# Fitting a minibinder to an archaeal glutaredoxin

A methionine in a surface loop lies at the centre of this binding site, offering a flexible, nonpolar side chain for a partner to surround. It belongs to the target, a glutaredoxin family protein from Candidatus Woesearchaeota archaeon.

Target sequence: MIAKKITVYGAVSCPWCVKLKDWLESKKVKFTYVDVAKPENQAKVVEMAQKSGQMGIPVTIIDDDEVIIGFDRDKITKLAGIN

Starting minibinder, 93 residues: QRRREREEKRNRLVSLLADNAERLHRAIRARRGGPDADQTEDMPAMYRNFREIDLRYFIEFISVLVARLSPDEAARFRRAIEEAERLLREIEQ

Structure prediction before any mutation:
């Protein structure tokens, strides 16, 4: 299994984001979490909008390439190689 | 007094941006053709609650998404973006 770079954009006040974060943790998957509510991350939020073409969260980006919108476990499992 | 006036302009700018971001979000979701809203949360509404929003990034966030719309759709947001930029200039000098 080749390790993937996984970045998740989300917020504490976002129920779907919390579910996604908890799910990845339960699978013991390594990922970076970008809190969109923090002022220091605002440039990254613009980048997320540019890459995903929309403004909803969570957004998962794998290997700086695949963009997954929402809590789509099936798609994240497939693209990130999670069992 | 002068600080109060600046704060009032900032509040108007935040509301303008948040209202248009919500409309933009709904328009983008409608084009995606489904009720997949249950998979995501509306981030523009969350901006109303952020204390230390850098409004330049908020304008850029909306502008990036408006640029992806058809010309007819984008035109509906152009006046709001122009007004937002004007308000920001007044706040910043």
């Amino acid at each position: 299994m080749i390790a993937k770079k996984i970045t998740v954009y989300g917020a504490v006040s976002c129920p779907w984001c919390v579910k996604l974060k908890d799910w990845l943790e339960s699978k013991k998957v390594k990922f970076t979490y970008v809190d969109v509510a923090k002022p220091e991350n605002q440039a990254k939020v613009v980048e997320m909008a540019q890459k995903s073409g929309q403004m909803g969260i969570p957004v998962t980006i794998i290997d700086d390439d695949e963009v997954i919108i929402g809590f789509d476990r099936d798609k994240i499992t497939k693209l990130a190689g999670i069992n | 007094q002068r600080r109060r006036e600046r704060e009032e302009k900032r509040n108007r700018l935040v509301s303008l941006l948040a209202d248009n971001a919500e409309r933009l979000h709904r328009a983008i979701r409608a084009r995606r053709g489904g009720p997949d809203a249950d998979q995501t949360e509306d981030m523009p509404a969350m901006y109303r609650n952020f204390r230390e929003i850098d409004l330049r990034y908020f304008i850029e966030f909306i502008s990036v998404l408006v640029a992806r719309l058809s010309p007819d759709e984008a035109a509906r947001f152009r006046r709001a973006i122009e007004e937002a930029e004007r308000l920001l200039r007044e706040i910043e000098q």

All structures here are computed, so every effect on binding is a prediction, not a measurement.

At the start, target M55 meets binder L24 and H25 from helix 1, M43 and P44 from helix 2, and F61 and L65 from helix 3. Helix 3 also lies along the target helix running from Q42 to Q50, while the binder loop from Q39 to E41 makes backbone hydrogen bonds with target F71 and I57. Each trial modifies the working design, meaning the best so far, and is compared with it.

## Trial 1: P35→E

With P35→E, computed binding goes up. Neither proline nor glutamate keeps a steady hold on the target from this binder loop position, so contacts do not explain the gain. Removing proline's backbone restriction may let the loop settle more comfortably. E35 enters the working design.

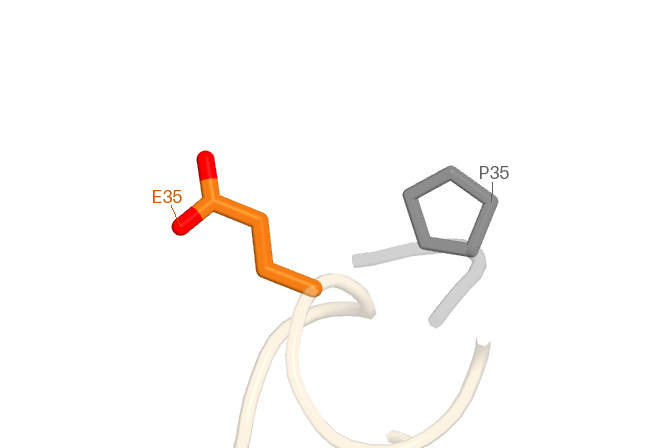
P35→E with the old binder laid onto the new pose, the old side chain gray and the new one orange; target residues, blue in close-ups, are too distant to appear. In every panel, a dashed line is a polar contact in that particular model; the text follows the consensus of the predictions, so the two can differ.

## Trial 2: D42→P

D42→P leaves predicted binding about the same. The aspartate, in the loop just before binder helix 2, has no lasting target contact, and proline only grazes target M55. The backbone apparently accepts a rigid ring here without gaining much from it. The working design keeps D42.

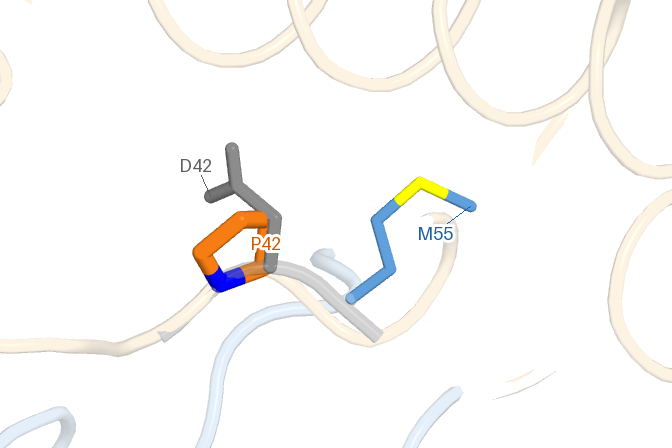
Binder D42→P beside target M55.

## Trial 3: E60→D

The modelled interaction gets weaker with E60→D. On binder helix 3, glutamate rests against target V46, which the shorter aspartate hardly reaches. Binder V64 loses its contact with V46 as well. Since the charge is unchanged, the likely cost is the missing methylene group beside a nonpolar valine. E60 stays.

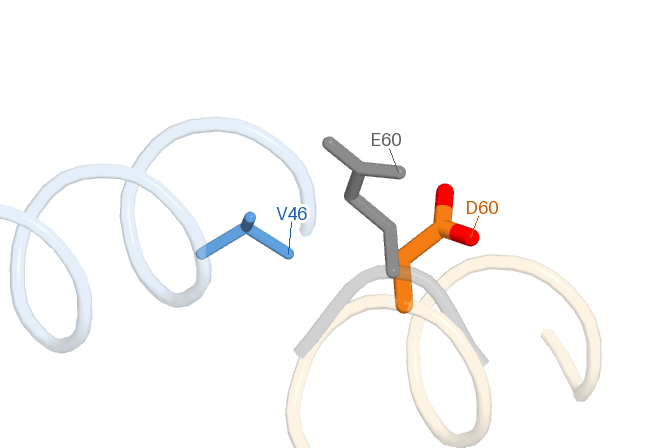
Binder E60→D with target V46.

## Trial 4: I28→T

I28→T makes a far poorer predicted binder. Isoleucine on binder helix 1 lies against target Q54, whereas the threonine variant cannot be placed reliably on the target. Its contacts are therefore unknown, but a smaller, more polar side chain plausibly fills this space badly. The replacement is dropped.

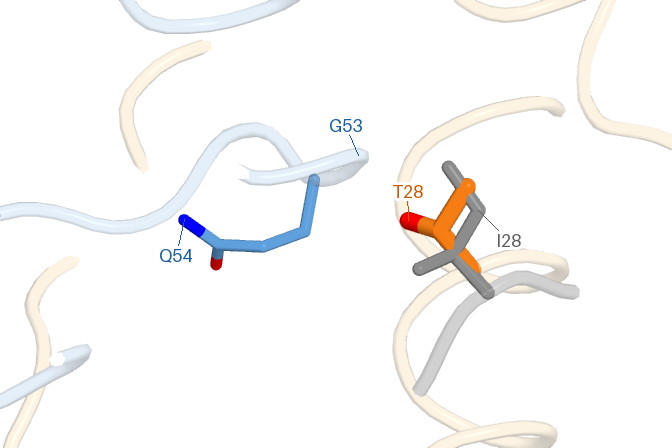
Binder I28→T with target G53 and Q54.

## Trial 5: Y47→M/D54→N/F61→W

Together, Y47→M/D54→N/F61→W are expected to hurt binding greatly. In the working design, Y47 on helix 2 brushes target V45, loop residue D54 hydrogen-bonds through its backbone to target Q42, and F61 on helix 3 sits among target V45, A49 and M55.

The variant has no dependable pose. Tryptophan may be too bulky for that nonpolar patch, though its effect cannot be separated from the other two. None is kept.

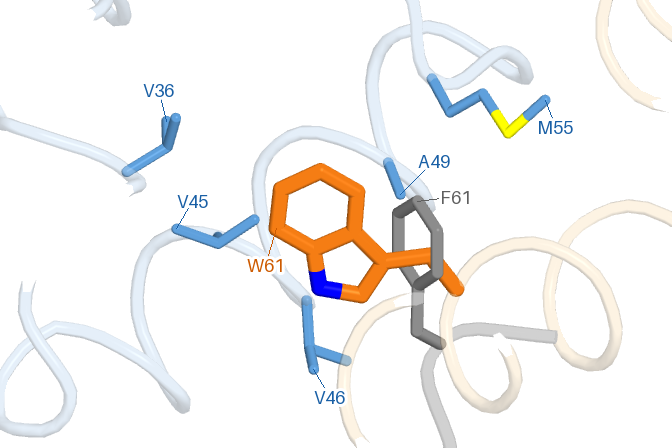
Binder F61→W with target V36, V45, V46, A49 and M55.

## Trial 6: H25→N

The H25→N variant is predicted to bind more tightly. Both side chains touch target M55 from binder helix 1, so the contacts offer no clear reason. One possibility is that a compact amide fits beside the methionine more easily than a histidine ring. N25 is carried forward with E35.

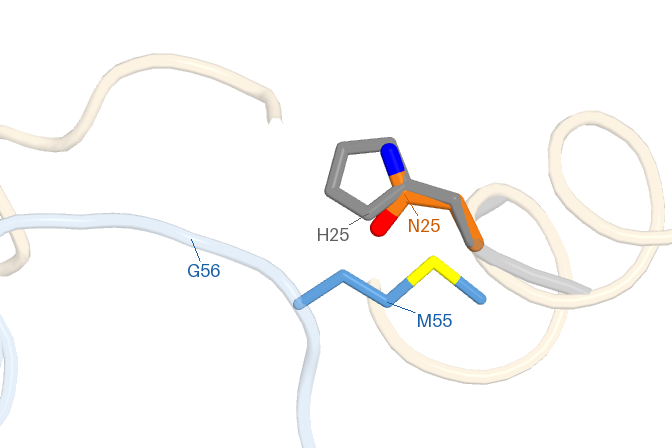
Binder H25→N near target M55 and G56.

## Trial 7: Y57→F

Computed binding goes down with Y57→F. Tyrosine on binder helix 3 covers target Q42, A43 and V46, and phenylalanine trades A43 for V45. Elsewhere, binder M43 parts from target V45, and binder D54 loses its backbone hydrogen bond to target Q42. The hydroxyl may help position the ring and its neighbours, so Y57 remains.

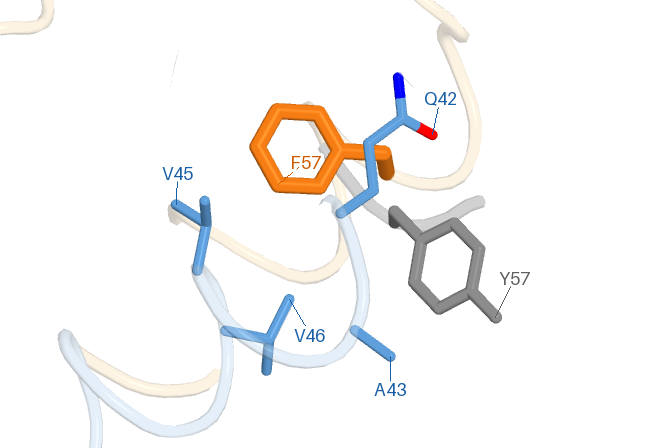
Binder Y57→F with target Q42, A43, V45 and V46.

## Trial 8: A21→L

A21→L makes the modelled interaction much weaker. Alanine on binder helix 1 only just reaches target M55, yet the longer leucine yields no trustworthy arrangement of the complex. A light contact need not mean spare room, and leucine probably crowds the methionine or the binder helices around it. A21 is retained.

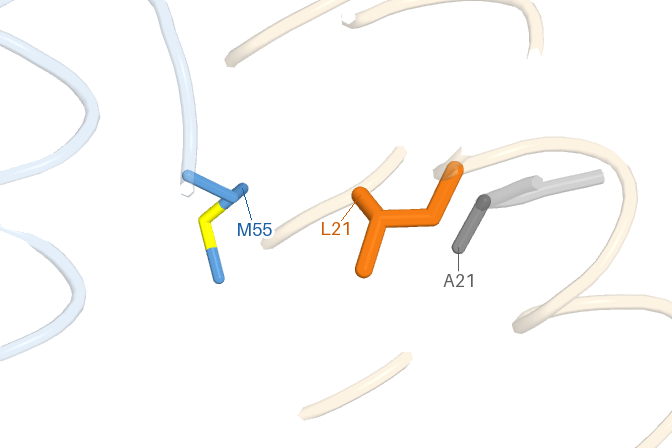
Binder A21→L with target M55.

## Trial 9: I28→N

With I28→N, the design is predicted to bind far more weakly. Asparagine on helix 1 merely skims target Q54, where isoleucine makes fuller contact. Binder M43 also loses target M55, and binder F61 loses target V45. Taken with the threonine result, this suggests that nonpolar bulk here supports the wider interface. I28 stays.

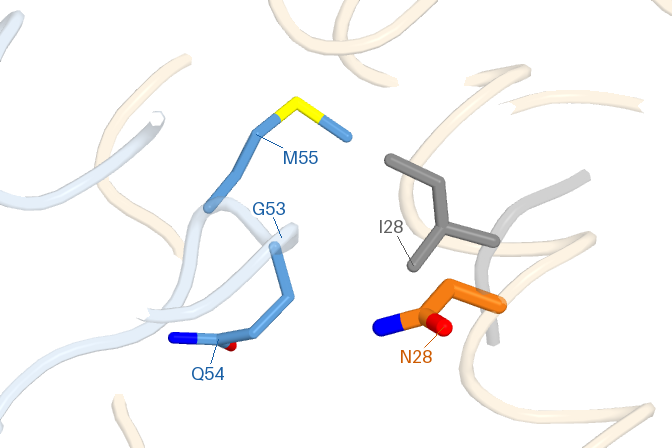
Binder I28→N beside target G53, Q54 and M55.

## Trial 10: L24→F

Computed binding falls sharply with L24→F. Leucine on binder helix 1 presses against target M55, while the phenylalanine variant has no reliable placement. Both residues are hydrophobic, so the likely problem is fitting a broad, rigid ring into a space suited to leucine. The working design keeps L24.

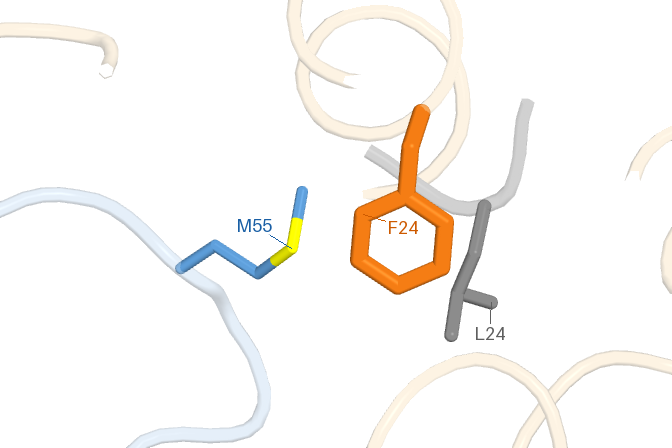
Binder L24→F with target M55.

## Trial 11: Q39→H/L65→I/R68→M

Q39→H/L65→I/R68→M gives a much poorer predicted binder. In the binder loop, histidine preserves glutamine's contacts with target W16 and F71, including the backbone pairing, and adds a hydrogen bond to the F71 backbone.

On helix 3, I65 still meets target A49, Q54 and M55 but loses G53. Binder M68 lies against target Q50 and G53 without arginine's hydrogen bond to the Q50 backbone. These losses may outweigh the loop's gain, although no replacement is isolated. All are discarded.

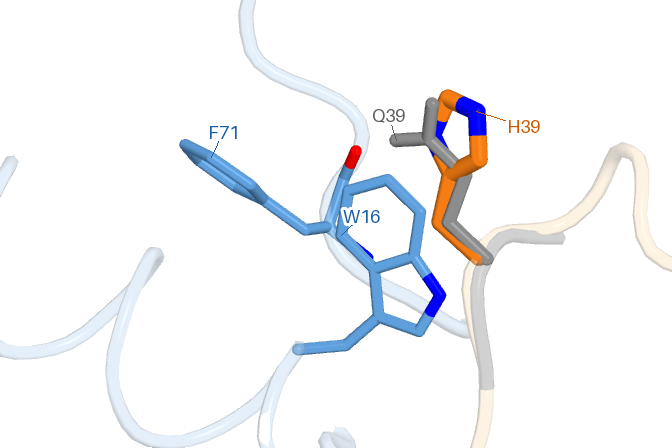
Binder Q39→H with target W16 and F71.

## Trial 12: E41→D/P44→R/D54→H

The modelled interaction gets far weaker with E41→D/P44→R/D54→H. Beforehand, binder loop residue E41 touches target C14 and P15 and pairs backbones with I57. Binder P44 on helix 2 meets target M55, and the backbone of binder D54 bonds to target Q42.

The variant's position is too uncertain to read new contacts. A long, charged arginine beside the methionine is one plausible cause among several, and the set is rejected.

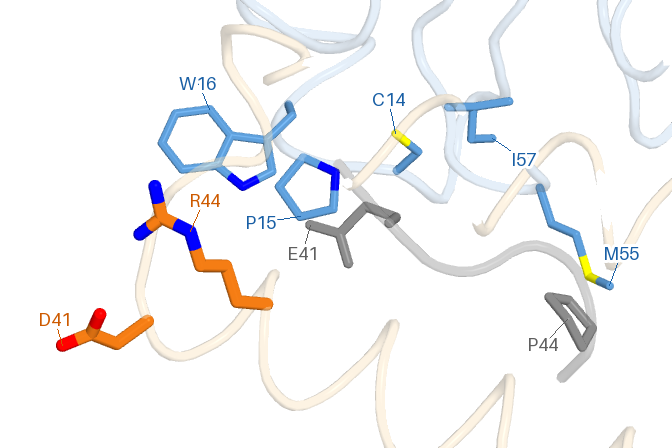
Binder E41→D/P44→R laid onto the earlier design's pose, with target C14, P15, W16, M55 and I57.

## Trial 13: Q39→W/T40→R/R68→T

Q39→W/T40→R/R68→T is expected to hurt severely. In the working design's loop, Q39 rests on target W16 and F71 and T40 on target G56 and I57, while R68 on helix 3 bonds to the target Q50 backbone. No convincing complex emerges for the variant. Larger side chains could push the loop away, and threonine may be too short to replace arginine. None is adopted.

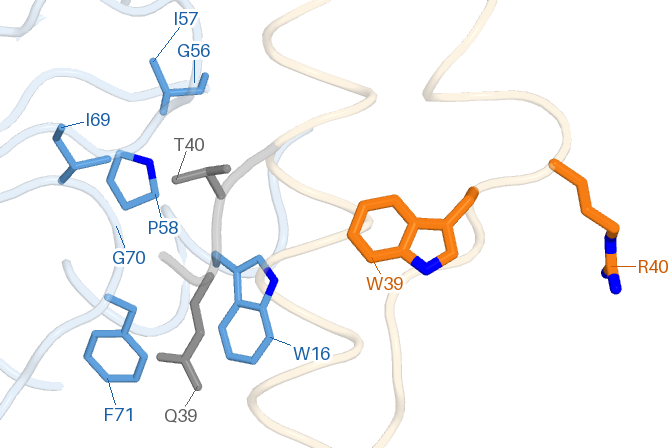
Binder Q39→W/T40→R laid onto the earlier design's pose, with target residues including W16, G56, I57 and F71.

## Trial 14: Q39→K/E60→V/L65→Y

Computed binding drops steeply with Q39→K/E60→V/L65→Y. The replacements affect the binder loop's contact with target W16 and F71, and helix 3's contacts with target V46, A49 and G53 through M55. What takes their place is unclear, because the new pose is unreliable. Tyrosine may overfill leucine's niche against the target loop, but any of the three could contribute. The working design is unchanged.

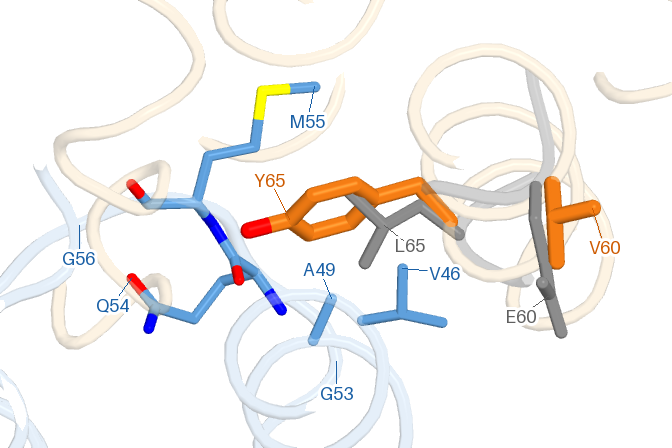
Binder E60→V/L65→Y laid onto the earlier design's pose, with target V46, A49 and G53 through G56.

## Trial 15: R32→F

The R32→F variant is predicted to bind much more weakly. Arginine on binder helix 1 has only a glancing contact with target I69, and phenylalanine has no stable target contact. Binder I28 also loses target Q54, and binder R68 loses its bond to the target Q50 backbone. A peripheral residue may thus influence how others are seated. R32 is kept.

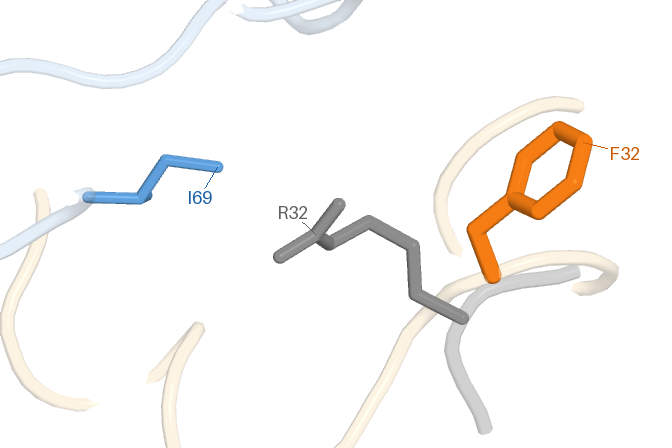
Binder R32→F with target I69.

## Trial 16: R68→Q

Predicted binding is essentially unchanged by R68→Q. From binder helix 3, glutamine makes a hydrogen bond to the target Q50 backbone just as arginine does. This suggests that a donor with enough reach matters more here than positive charge. With no clear gain, R68 stays.

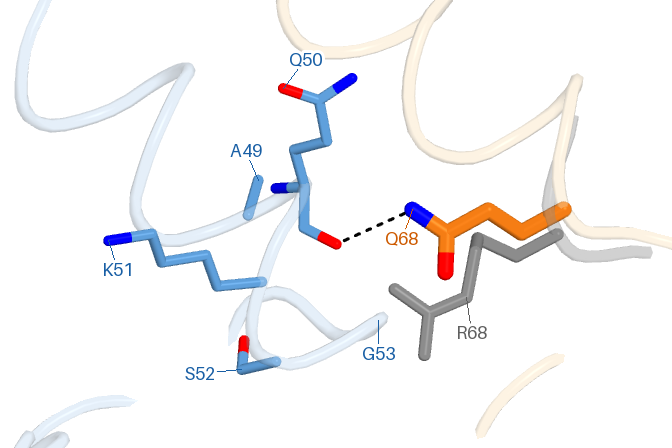
Binder R68→Q beside the target stretch from A49 to G53.

## Trial 17: E41→M/M43→V/M46→I

The modelled interaction gets stronger with E41→M/M43→V/M46→I. Binder loop position 41 shifts from target C14 and P15 to S13 and C14, keeping its backbone bond with I57. On helix 2, V43 gives up methionine's packing against target V36, V45 and M55, but retains the I57 contact and a backbone bond with M55. Binder I46 exchanges packing against target I57 for light touches on A11, S13, V36, A37 and I57.

Meanwhile, binder A21 closes on target M55, and binder F50 gains target K38 and P39. Shorter helix side chains and an uncharged loop residue may allow better seating, but the credit belongs to the group. All three join the working design.

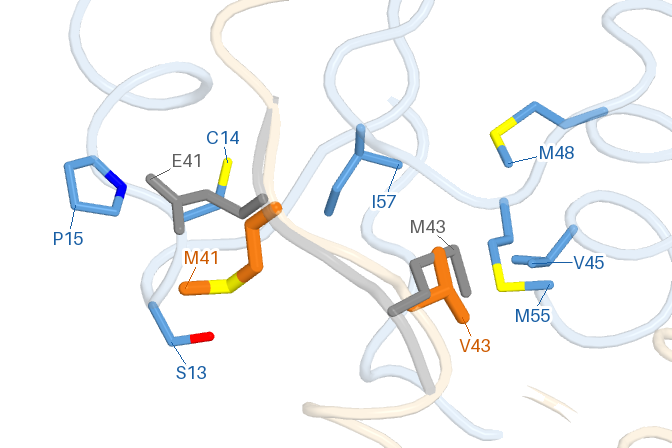
Binder E41→M/M43→V with target S13, C14, P15, V45, M48, M55 and I57.

## Trial 18: D42→P/F50→Q

D42→P/F50→Q produces a better predicted binder. Both positions lie in binder loops. Proline settles against target M55, where aspartate only brushes M55 and G56. Glutamine replaces phenylalanine's packing across target A37, K38 and P39 with a hydrogen bond to the A37 backbone. Binder I46 now rests on target A37, and binder F61 on target V46.

Proline alone makes little difference in trial 2, which hints that glutamine contributes, although the surrounding residues have since changed. Both replacements are kept.

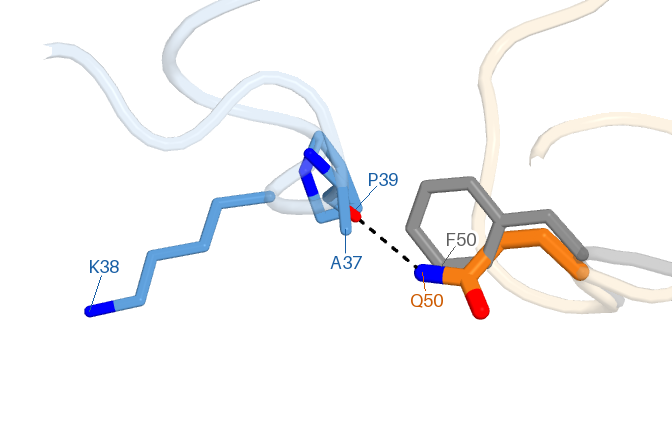
Binder F50→Q with target A37, K38 and P39.

## The resulting design

The best design overall carries H25→N/P35→E/E41→M/D42→P/M43→V/M46→I/F50→Q and is a far better predicted binder than the start, with a confidently modelled interface.

Final sequence: QRRREREEKRNRLVSLLADNAERLNRAIRARRGGEDADQTMPVPAIYRNQREIDLRYFIEFISVLVARLSPDEAARFRRAIEEAERLLREIEQ

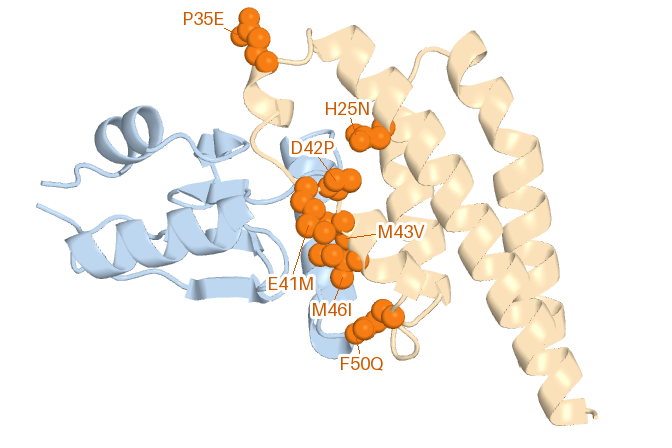
The whole final complex, with the target pale blue, the binder pale orange and side chains that differ from the start as orange spheres.

## What this target wants from a binder

The predictions favor a close, mostly nonpolar enclosure for target M55, built from binder A21, L24, N25, P42, P44, F61 and L65. Position 21 appears to need a small side chain, 24 suits leucine, and 25 prefers asparagine to histidine. Nearby, binder I28 supplies nonpolar bulk against target Q54.

Along the target helix, the models prefer tyrosine at binder position 57, glutamate's reach at 60, and a long hydrogen-bond donor, arginine or glutamine, at 68. Binder M41 and V43 pair backbones with target I57 and M55 and are favored as a set with I46. Binder Q50, favored together with P42, offers an amide to the target A37 backbone.

The predictions argue against extra bulk at binder positions 21 and 24, small polar residues at 28, and phenylalanine at 32. Combinations that alter Q39 or D54 also fare badly, though the blame cannot be assigned to one residue. Positions outside the interface deserve attention too, since glutamate at 35 raises computed binding without steadily touching the target.